Scientist: A tryptophan sits on a strand of this site, with acidic residues and a helix nearby. The target is a DUF2442 domain-containing protein from Mucilaginibacter sp.: MIIIKSVSFENNNIIVQMSNGKIIETPINYYPNLSKGTKTQMDNYEIKGGGRWIHWEELDEDLSAEGFLSMEKTRH

The starting binder is an antibody Fv: VH: EVQLQQSGPELVKPGASVKVSCKASGYSTTNRILYWVKQSHGKSLEWIGYIDRLVDVTSYNQKFKGKATLTVDKSSSTAFMHLNSLTSEDSAVYYCARFRFAGGELRGYWGQGTSVTVSS VL: DIVLTQSPASLAVSLGQRATISCKASQSLDLNGYGELNWYQQKPGQPPKLLIYAADERQSAIPARFSGSGSGTDFTLNIHPVQEEDAATYYCQQTMDYPLTFGGGTKLEIK

Backbone model:
């Protein structure tokens, strides 16, 4: 299972480190609830389900490892 | 709030094809992954695959590659599973399902199921 | 593929007693300190209903008489005290690796 190890935010992108060593960078505006947040709110997340989920309770946003891998596949 | 409404039962002959629909109702979701699951009568469940409805990317269980094709029509918020070259082995109830974290917990949403019967 | 073996295949339990359902995996389901195992309840004519995720995390809508435990390859669903509405088939599901797989099911009947 490829899982989420960590995330960071840079230049209106979310930068996701995956357990297979891939780094996925995608515009934050793909995630409306996340992109409405302040920096403090976006930094306040939990990685859940052993790394399969990332969740922002305050922003009501939940993203999955599968979803990030899907975004990577469309980069061609 | 969010419901998955599936198309009605199908009775088809061997060799035919069938297209099962799964329509989301309610507000847009933050998680766009939709799973498809098969349950043969009196048996357990088998994962078929998923589709990411945002970008139309699919992932399949190898067992179902060539048998099932997952698509989405974004204008109608409807996902489809196409099963080809049907045999009696394909007779089952088929479910669509999605999951999300909300309120600090995992929540699952399942369609009501679509019965497919292949009769010779 | 990860094989999940449920036992027993069926059991009958008196009202108010304890039902214990086992799920054994062909390989470890431990991921970063979490057990990658879900439990579902399914009644005839209905889709599966998620009871427990991450081996022991009970969904808030689920009564406290349902509890999950275990780690590694051995997992248990407990129902105590068993009530009439608990008559159903119960499935475990692993979320550790693709393809996602399910146990064979355990049918619970109330005596």
């Amino acid at each position: 299972m490829i899982i989420i190890k960590s995330v960071s935010f840079e230049n209106n992108n979310i930068i996701v480190q995956m357990s297979n060593g891939k780094i996925i960078e995608t515009p934050i505006n793909y995630y409306p609830n996340l992109s409405k947040g302040t920096k403090t709110q976006m930094d306040n997340y939990e990685i859940k389900g052993g790394g399969r989920w990332i969740h922002w309770e305050e922003l009501d946003e939940d993203l999955s490892a599968e979803g990030f891998l899907s975004m990577e596949k469309t980069r061609h | 709030e969010v419901q998955l409404q599936q198309s009605g039962p199908e009775l088809v002959k061997p060799g035919a094809s069938v297209k099962v629909s799964c329509k989301a109702s309610g507000y847009s979701t933050t998680n766009r992954i939709l799973y498809w699951v098969k349950q043969s009568h009196g048996k357990s469940l088998e994962w078929i695959g998923y589709i990411d409805r945002l970008v139309d990317v699919t992932s399949y269980n190898q067992k179902f590659k060539g048998k099932a094709t997952l698509t989405v029509d974004k204008s109608s918020s409807t996902a489809f599973m196409h099963l080809n070259s049907l045999t009696s082995e394909d007779s089952a109830v088929y479910y669509c399902a999605r999951f999300r974290f909300a309120g600090g917990e995992l929540r699952g949403y399942w369609g009501q199921g679509t019965s497919v019967t292949v009769s010779s | 593929d990860i094989v999940l073996t449920q036992s027993p295949a069926s059991l009958a339990v008196s009202l108010g007693q304890r039902a214990t359902i086992s799920c054994k995996a062909s390989q470890s389901l431990d991921l970063n300190g979490y057990g990658e195992l879900n439990w579902y309840q399914q009644k005839p004519g209905q889709p599966p209903k998620l009871l427990i995720y991450a081996a022991d995390e009970r969904q808030s809508a689920i009564p406290a008489r349902f509890s999950g435990s275990g780690s590694g390859t051995d997992f248990t669903l407990n129902i105590h005290p068993v009530q009439e509405e608990d008559a159903a088939t119960y499935y475990c599901q692993q979320t550790m690796d693709y393809p996602l797989t399910f146990g064979g099911g355990t049918k619970l009947e109330i005596k």

How does it sit?

Colleague: All structures and binding outcomes here are computational estimates, and none has been measured. Numbering is sequential along each chain, with H: and L: marking the antibody's heavy and light chains and no prefix for the target. CDR-H3 covers that tryptophan, Trp53, and reaches Asp60 and Asp62. CDR-H2 lies along the helix from Glu66 to Thr74, while the light chain meets Gly50, Arg52 and the N-terminus. Each variant is built on the best design so far, the reference, and compared with it.

Scientist: What does H:Ile33 to Leu do in CDR-H1?

Colleague: Predicted binding is essentially unchanged. Either isomer rests against Glu66, although the neighbouring H:Tyr35 and H:Tyr50 lose contacts with that glutamate. The starting design remains the reference.

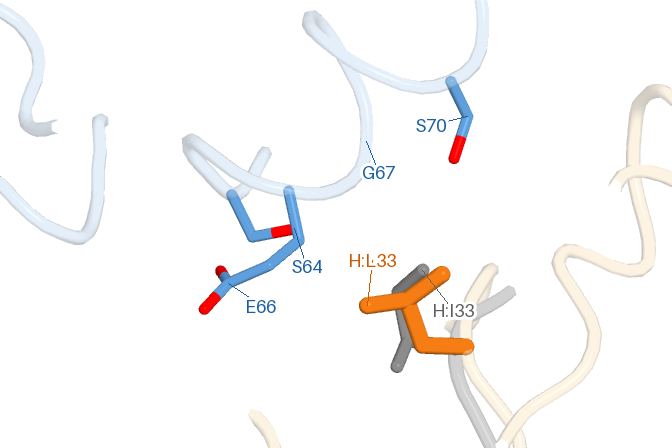
H:Ile33 to Leu near Glu66 and Gly67, with the old side chain gray, the new one orange and target residues blue. Only one of the repeated predictions is pictured each time, with dashes for its possible hydrogen bonds; the text follows the consensus of the predictions, so the two can differ.

Scientist: And H:Phe101 to Ser with H:Gly103 to His, both in CDR-H3?

Colleague: That variant scores far below the reference. The phenylalanine lies against Lys48, Trp53 and His55, while the glycine only grazes Glu57. The variant cannot be placed reliably, so its contacts are unknown. Losing the aromatic ring is a plausible cause, but the histidine may contribute.

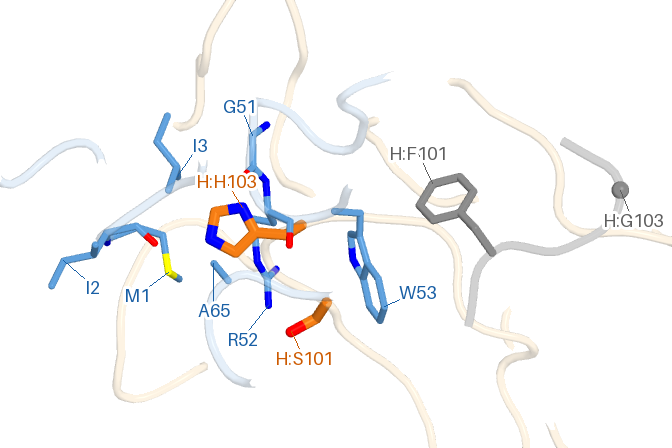
H:Phe101 to Ser and H:Gly103 to His, overlaid on the earlier design's pose, with Arg52 and Trp53.

Scientist: What about H:Phe101 to Trp, plus L:Met96 to Glu in CDR-L3?

Colleague: Predicted binding is improved, and this becomes the reference. Tryptophan covers the same Lys48, Trp53 and His55, though without the backbone hydrogen bond to Asp62. Either residue at L:96 merely brushes Met1. The broader ring probably suits this patch, but the two mutations are not separated.

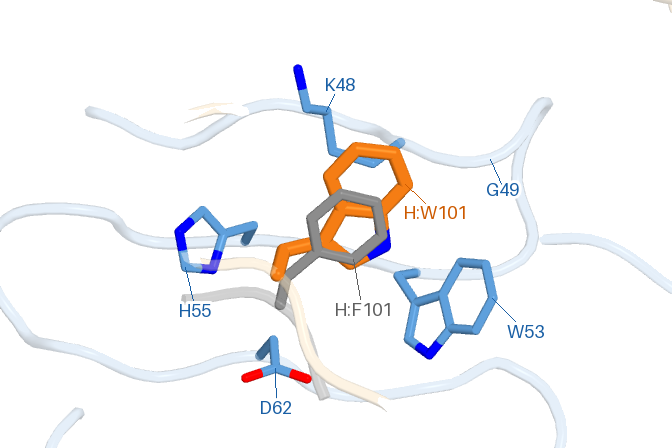
H:Phe101 to Trp beside Lys48, Trp53 and His55.

Scientist: How do H:Asp52 to Asn, H:Phe99 to Tyr and H:Arg100 to Asn fare together?

Colleague: Predicted affinity falls. H:Asn52 still touches Ser70 but loses the hydrogen bond, and H:Tyr99 gives up a faint contact with Trp53 and Asp62. Neutral H:Asn100 cannot replace the arginine's salt bridge to Asp60, which may be the main cost.

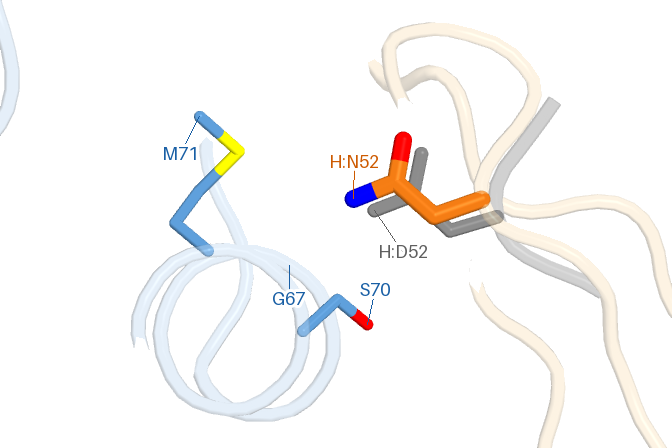
H:Asp52 to Asn near Gly67, Ser70 and Met71.

Scientist: Suppose we take H:Ile33 to Asn, H:Arg100 to Tyr and L:Asp97 to Trp.

Colleague: The variant is predicted to bind far worse. The Asp60 salt bridge goes, as does the hydrogen bond from L:Asp97 to the Met1 backbone. H:Asn33 trades Glu66 for a hydrogen bond to the Asp62 backbone, and the whole pose shifts. Several anchors change at once, so none can take the blame alone.

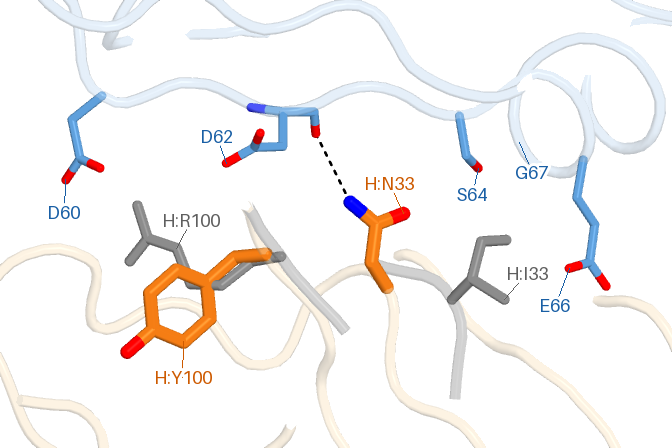
H:Ile33 to Asn and H:Arg100 to Tyr with Asp60, Asp62 and Glu66.

Scientist: What happens with H:Tyr35 to Gly and H:Arg100 to Lys?

Colleague: Predicted binding is sharply reduced, and no dependable pose emerges. Glycine removes a ring that lies against Glu66 and hydrogen-bonds to it. Lysine keeps the positive charge, but is shorter than arginine and might not reach Asp60 as well. Either could matter.

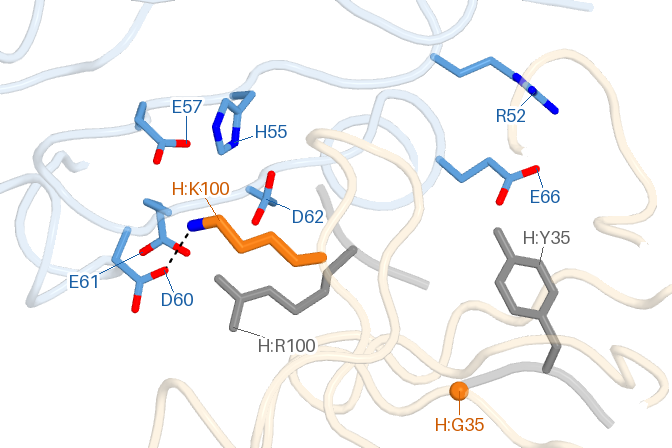
H:Arg100 to Lys and H:Tyr35 to Gly with Asp60, Asp62 and Glu66.

Scientist: And L:Tyr34 to Val, in CDR-L1?

Colleague: That mutation is predicted to improve binding and joins the reference. Tyrosine touches Gly50, whereas valine fits against both Gly49 and Gly50. L:Glu36 gains a salt bridge to Arg52, and L:Leu31 also reaches that arginine. Glycines leave their backbone accessible, so a compact side chain probably lets the light chain settle closer.

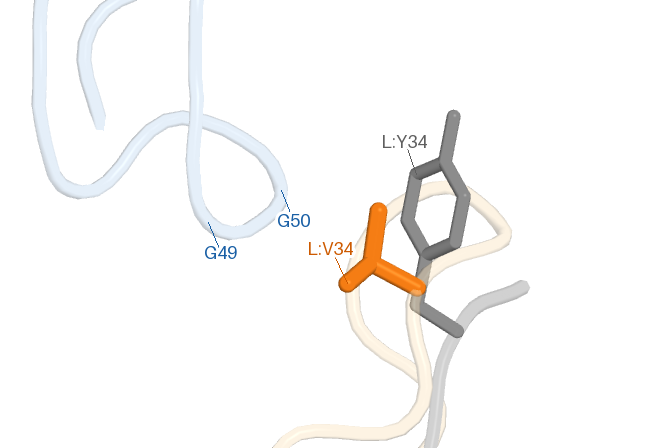
L:Tyr34 to Val beside Gly49 and Gly50.

Scientist: What comes of H:Thr29 to Asn, H:Ile33 to Leu and H:Asp52 to Tyr?

Colleague: Predicted affinity rises, and all three carry forward. In CDR-H2, H:Tyr52 exchanges the aspartate's hydrogen bond to Ser70 for packing along Gly67, Ser70 and Met71. H:Leu54 reaches Met71 too, and H:Arg32 pairs with Glu61, although H:Tyr35 loses its bond to Glu66. H:29 stays peripheral and the leucine made little difference alone earlier, so the ring on the helix is the likeliest contributor, though it is not isolated.

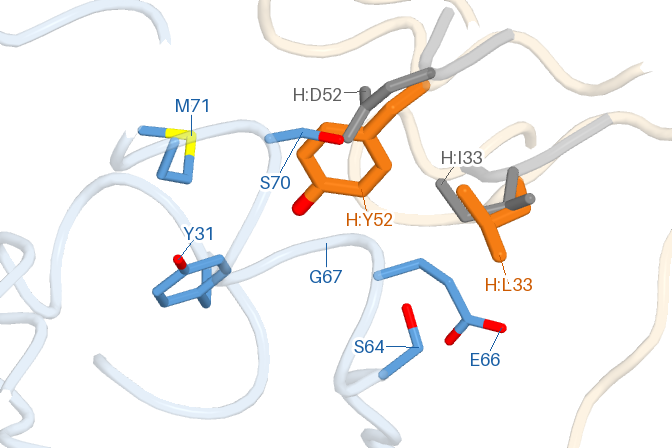
H:Asp52 to Tyr and H:Ile33 to Leu with Glu66, Gly67, Ser70 and Met71.

Scientist: What does H:Phe99 to Tyr do by itself?

Colleague: Predicted binding stays level, and the reference stands. The phenylalanine touches Trp53 and the tyrosine makes no lasting contact, suggesting that this packing contributes little.

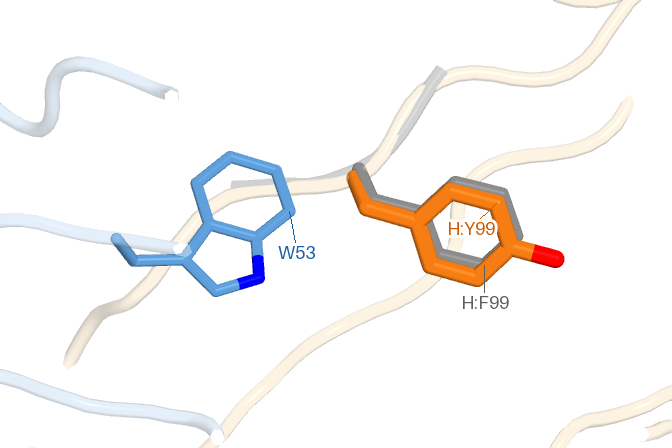
H:Phe99 to Tyr near Trp53.

Scientist: How about H:Ser28 to Thr, H:Arg53 to Val and H:Gly104 to Ser?

Colleague: The variant scores alongside the reference and is not kept. H:28 and H:53 engage the target neither before nor after. H:104 bonds to Glu57 through its backbone, which serine does as well as glycine.

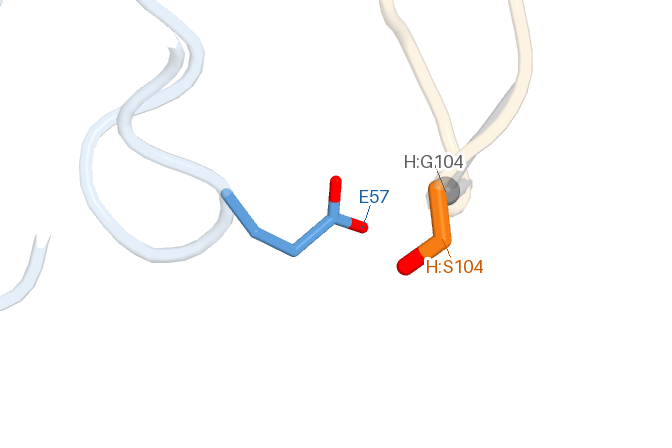
H:Gly104 to Ser beside Glu57.

Scientist: And its neighbour, H:Gly103 to Ser?

Colleague: There is no real change in predicted affinity, so glycine stays. This position also holds Glu57 by a backbone hydrogen bond, which survives the added side chain.

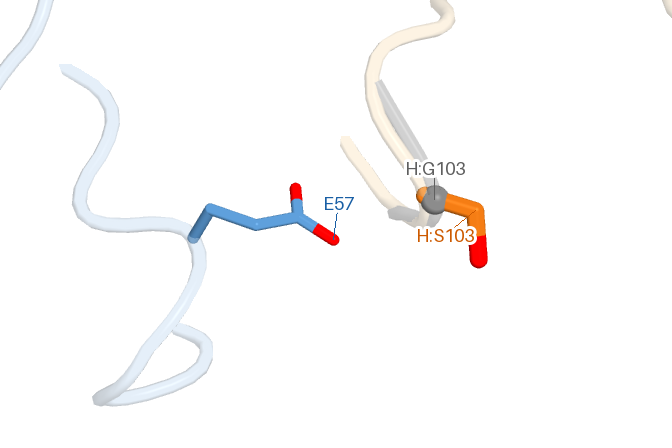
H:Gly103 to Ser beside Glu57.

Scientist: What if H:Gly103 to Ser comes with H:Tyr52 to Trp and L:Asp97 to Glu?

Colleague: That combination is predicted to impair binding severely. H:Trp52 keeps Gly67 and Met71 but leaves Ser70 for Tyr31 and Leu63, and H:Leu54 and H:Val55 lose helix contacts. The longer L:Glu97 no longer bonds to the Met1 backbone. Since the serine is harmless alone, suspicion falls on the bulkier ring, the lost bond, or both.

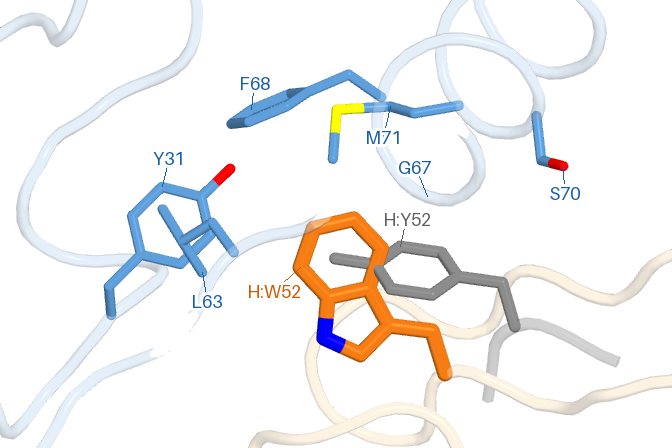
H:Tyr52 to Trp among Tyr31, Leu63, Gly67, Ser70 and Met71.

Scientist: Where do H:Arg32 to Tyr, H:Phe99 to Tyr and H:Ala102 to Ser leave us?

Colleague: With predicted binding about the same, and the same reference. H:Tyr99 touches Trp53 this time, and H:102 stays marginal. The arginine's salt bridges to Glu61 and Asp62 vanish, so they appear dispensable, though a new bond from H:Tyr27 to the Asp60 backbone may compensate.

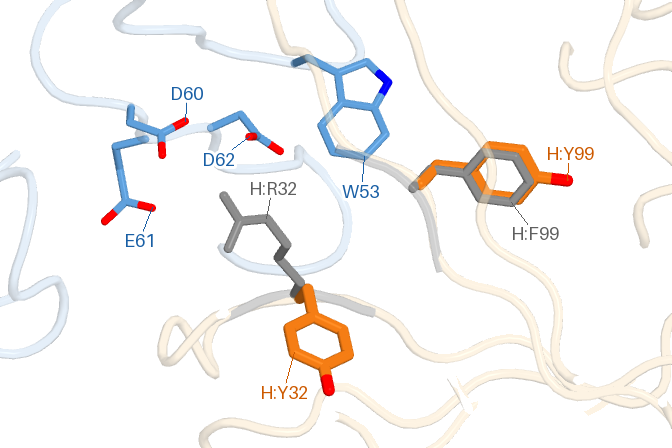
H:Arg32 to Tyr and H:Phe99 to Tyr with Trp53, Glu61 and Asp62.

Scientist: What about H:Thr58 to Ala in CDR-H2?

Colleague: Predicted affinity holds steady, and the mutation is left out. Neither residue engages the target. L:Glu36 loses some packing against Arg52, at no evident cost.

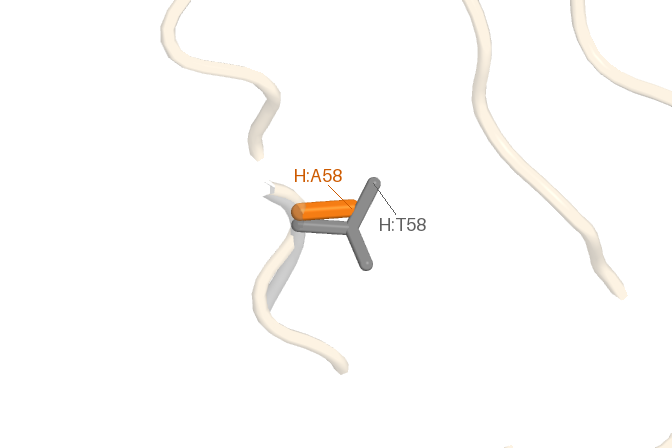
H:Thr58 to Ala, with no target residue near enough to draw.

Scientist: And H:Leu34 to Met with H:Gly103 to Ser?

Colleague: The pair scores on a par with the reference, which stays. H:34 has no stable target contact either way, and H:Ser103 preserves the backbone bond to Glu57. H:Tyr27 picks up a hydrogen bond to Asn33 without apparent benefit.

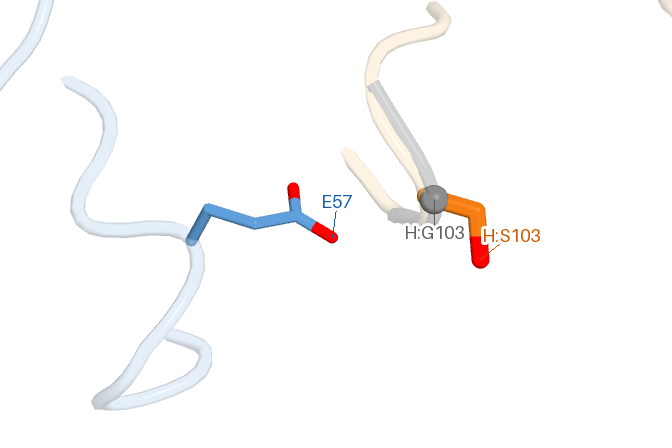
H:Gly103 to Ser next to Glu57.

Scientist: How does H:Ala102 to Arg do alongside H:Gly103 to Ser?

Colleague: Predicted binding is again unchanged, so neither is adopted. Alanine only skims His55 and Glu57, while arginine forms salt bridges with Glu57 and Asp60, and the serine keeps its backbone bond. The contacts don't explain the lack of gain; perhaps stripping water from the charges offsets their pairing.

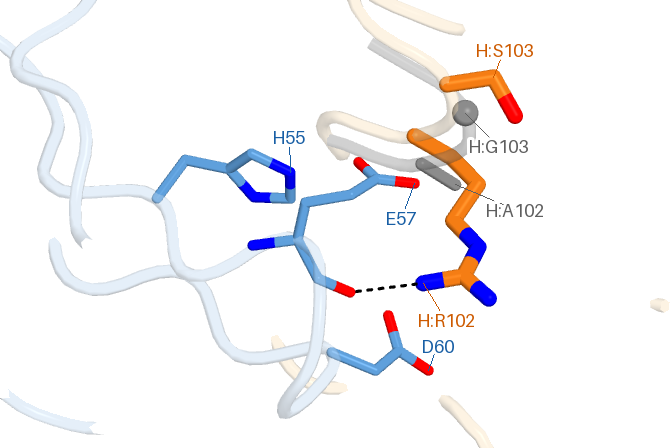
H:Ala102 to Arg and H:Gly103 to Ser with His55, Glu57 and Asp60.

Scientist: What of H:Trp101 to Phe, H:Ala102 to Lys and L:Leu31 to Pro?

Colleague: This variant is predicted to bind worse. H:Phe101 retains Lys48, Trp53 and His55 but stops packing against Asp62, and H:Lys102 pairs with Asp60. Proline abandons the leucine's contacts with Ile3, Gly50 and Arg52, while L:Asn32 lets go of Gly50 and L:Val34 of Gly49. A loosened CDR-L1 and the smaller ring could both be responsible.

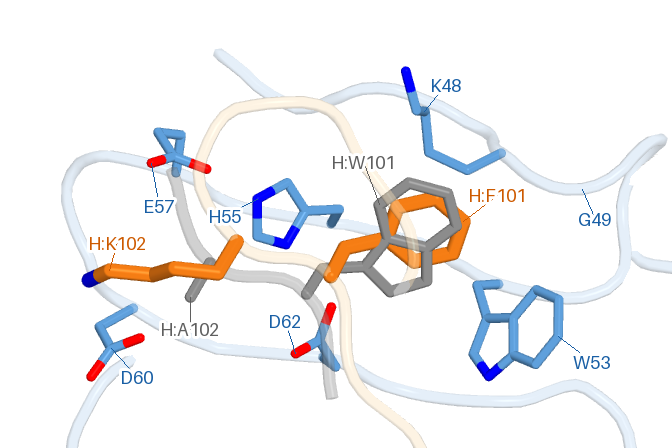
H:Trp101 to Phe and H:Ala102 to Lys with Trp53, His55, Asp60 and Asp62.

Scientist: And H:Val55 to Thr, H:Arg100 to Ile and L:Tyr98 to Ile?

Colleague: Predicted affinity falls steeply. H:Thr55 stays on Met71 and Thr74 and hydrogen-bonds to Ser70. But H:Ile100 cannot pair with Asp60, and L:Ile98 loses the tyrosine's hydrogen bond to Glu66 and its packing on Glu66 and Met1. Removing polar partners from both acids probably costs the most.

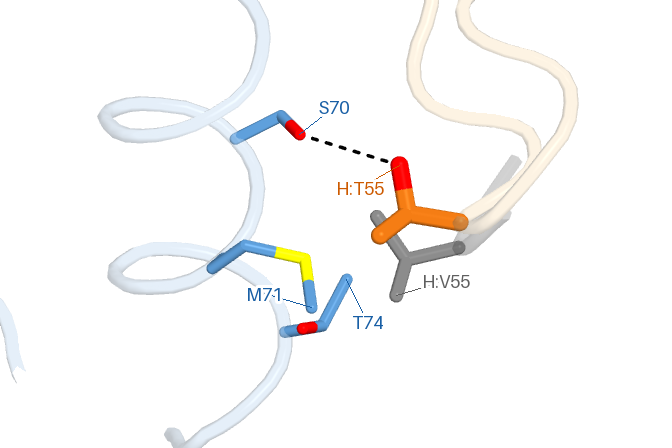
H:Val55 to Thr beside Ser70, Met71 and Thr74.

Scientist: Which design comes out best overall?

Colleague: The one carrying H:Thr29 to Asn, H:Ile33 to Leu, H:Asp52 to Tyr, H:Phe101 to Trp, L:Tyr34 to Val and L:Met96 to Glu. It has a confidently modelled interface and is predicted to bind far better than the start: VH: EVQLQQSGPELVKPGASVKVSCKASGYSNTNRLLYWVKQSHGKSLEWIGYIYRLVDVTSYNQKFKGKATLTVDKSSSTAFMHLNSLTSEDSAVYYCARFRWAGGELRGYWGQGTSVTVSS VL: DIVLTQSPASLAVSLGQRATISCKASQSLDLNGVGELNWYQQKPGQPPKLLIYAADERQSAIPARFSGSGSGTDFTLNIHPVQEEDAATYYCQQTEDYPLTFGGGTKLEIK

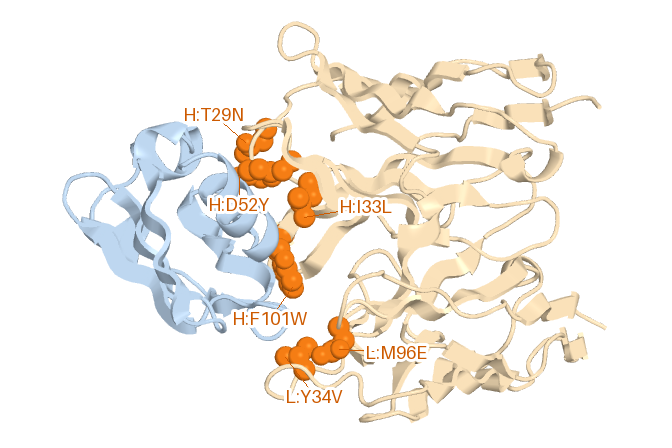
The whole final complex, with the target pale blue, the binder pale orange and side chains that differ from the start as orange spheres.

Scientist: So what does this target want from a binder?

Colleague: The predictions favor a large aromatic at H:101 over Lys48, Trp53 and His55, and tyrosine at H:52 along the helix at Gly67, Ser70 and Met71, flanked by aliphatic H:Leu54 and H:Val55. They favor compact valine at L:34 against the glycine loop, the clearest gain from a single mutation, with L:Leu31 and L:Glu36 meeting Arg52.

They also favor keeping H:Arg100 for Asp60, L:Asp97 for the Met1 backbone and L:Tyr98 for Glu66. Every variant replacing one of these scores below its reference, though always with other mutations present. The same caveat applies to serine at H:101, tryptophan at H:52, glycine at H:35 and proline at L:31, all best avoided on this evidence. Glu57 is held by backbone, with glycine or serine serving at H:103 and H:104, and extra salt bridges from H:102 bring no predicted gain.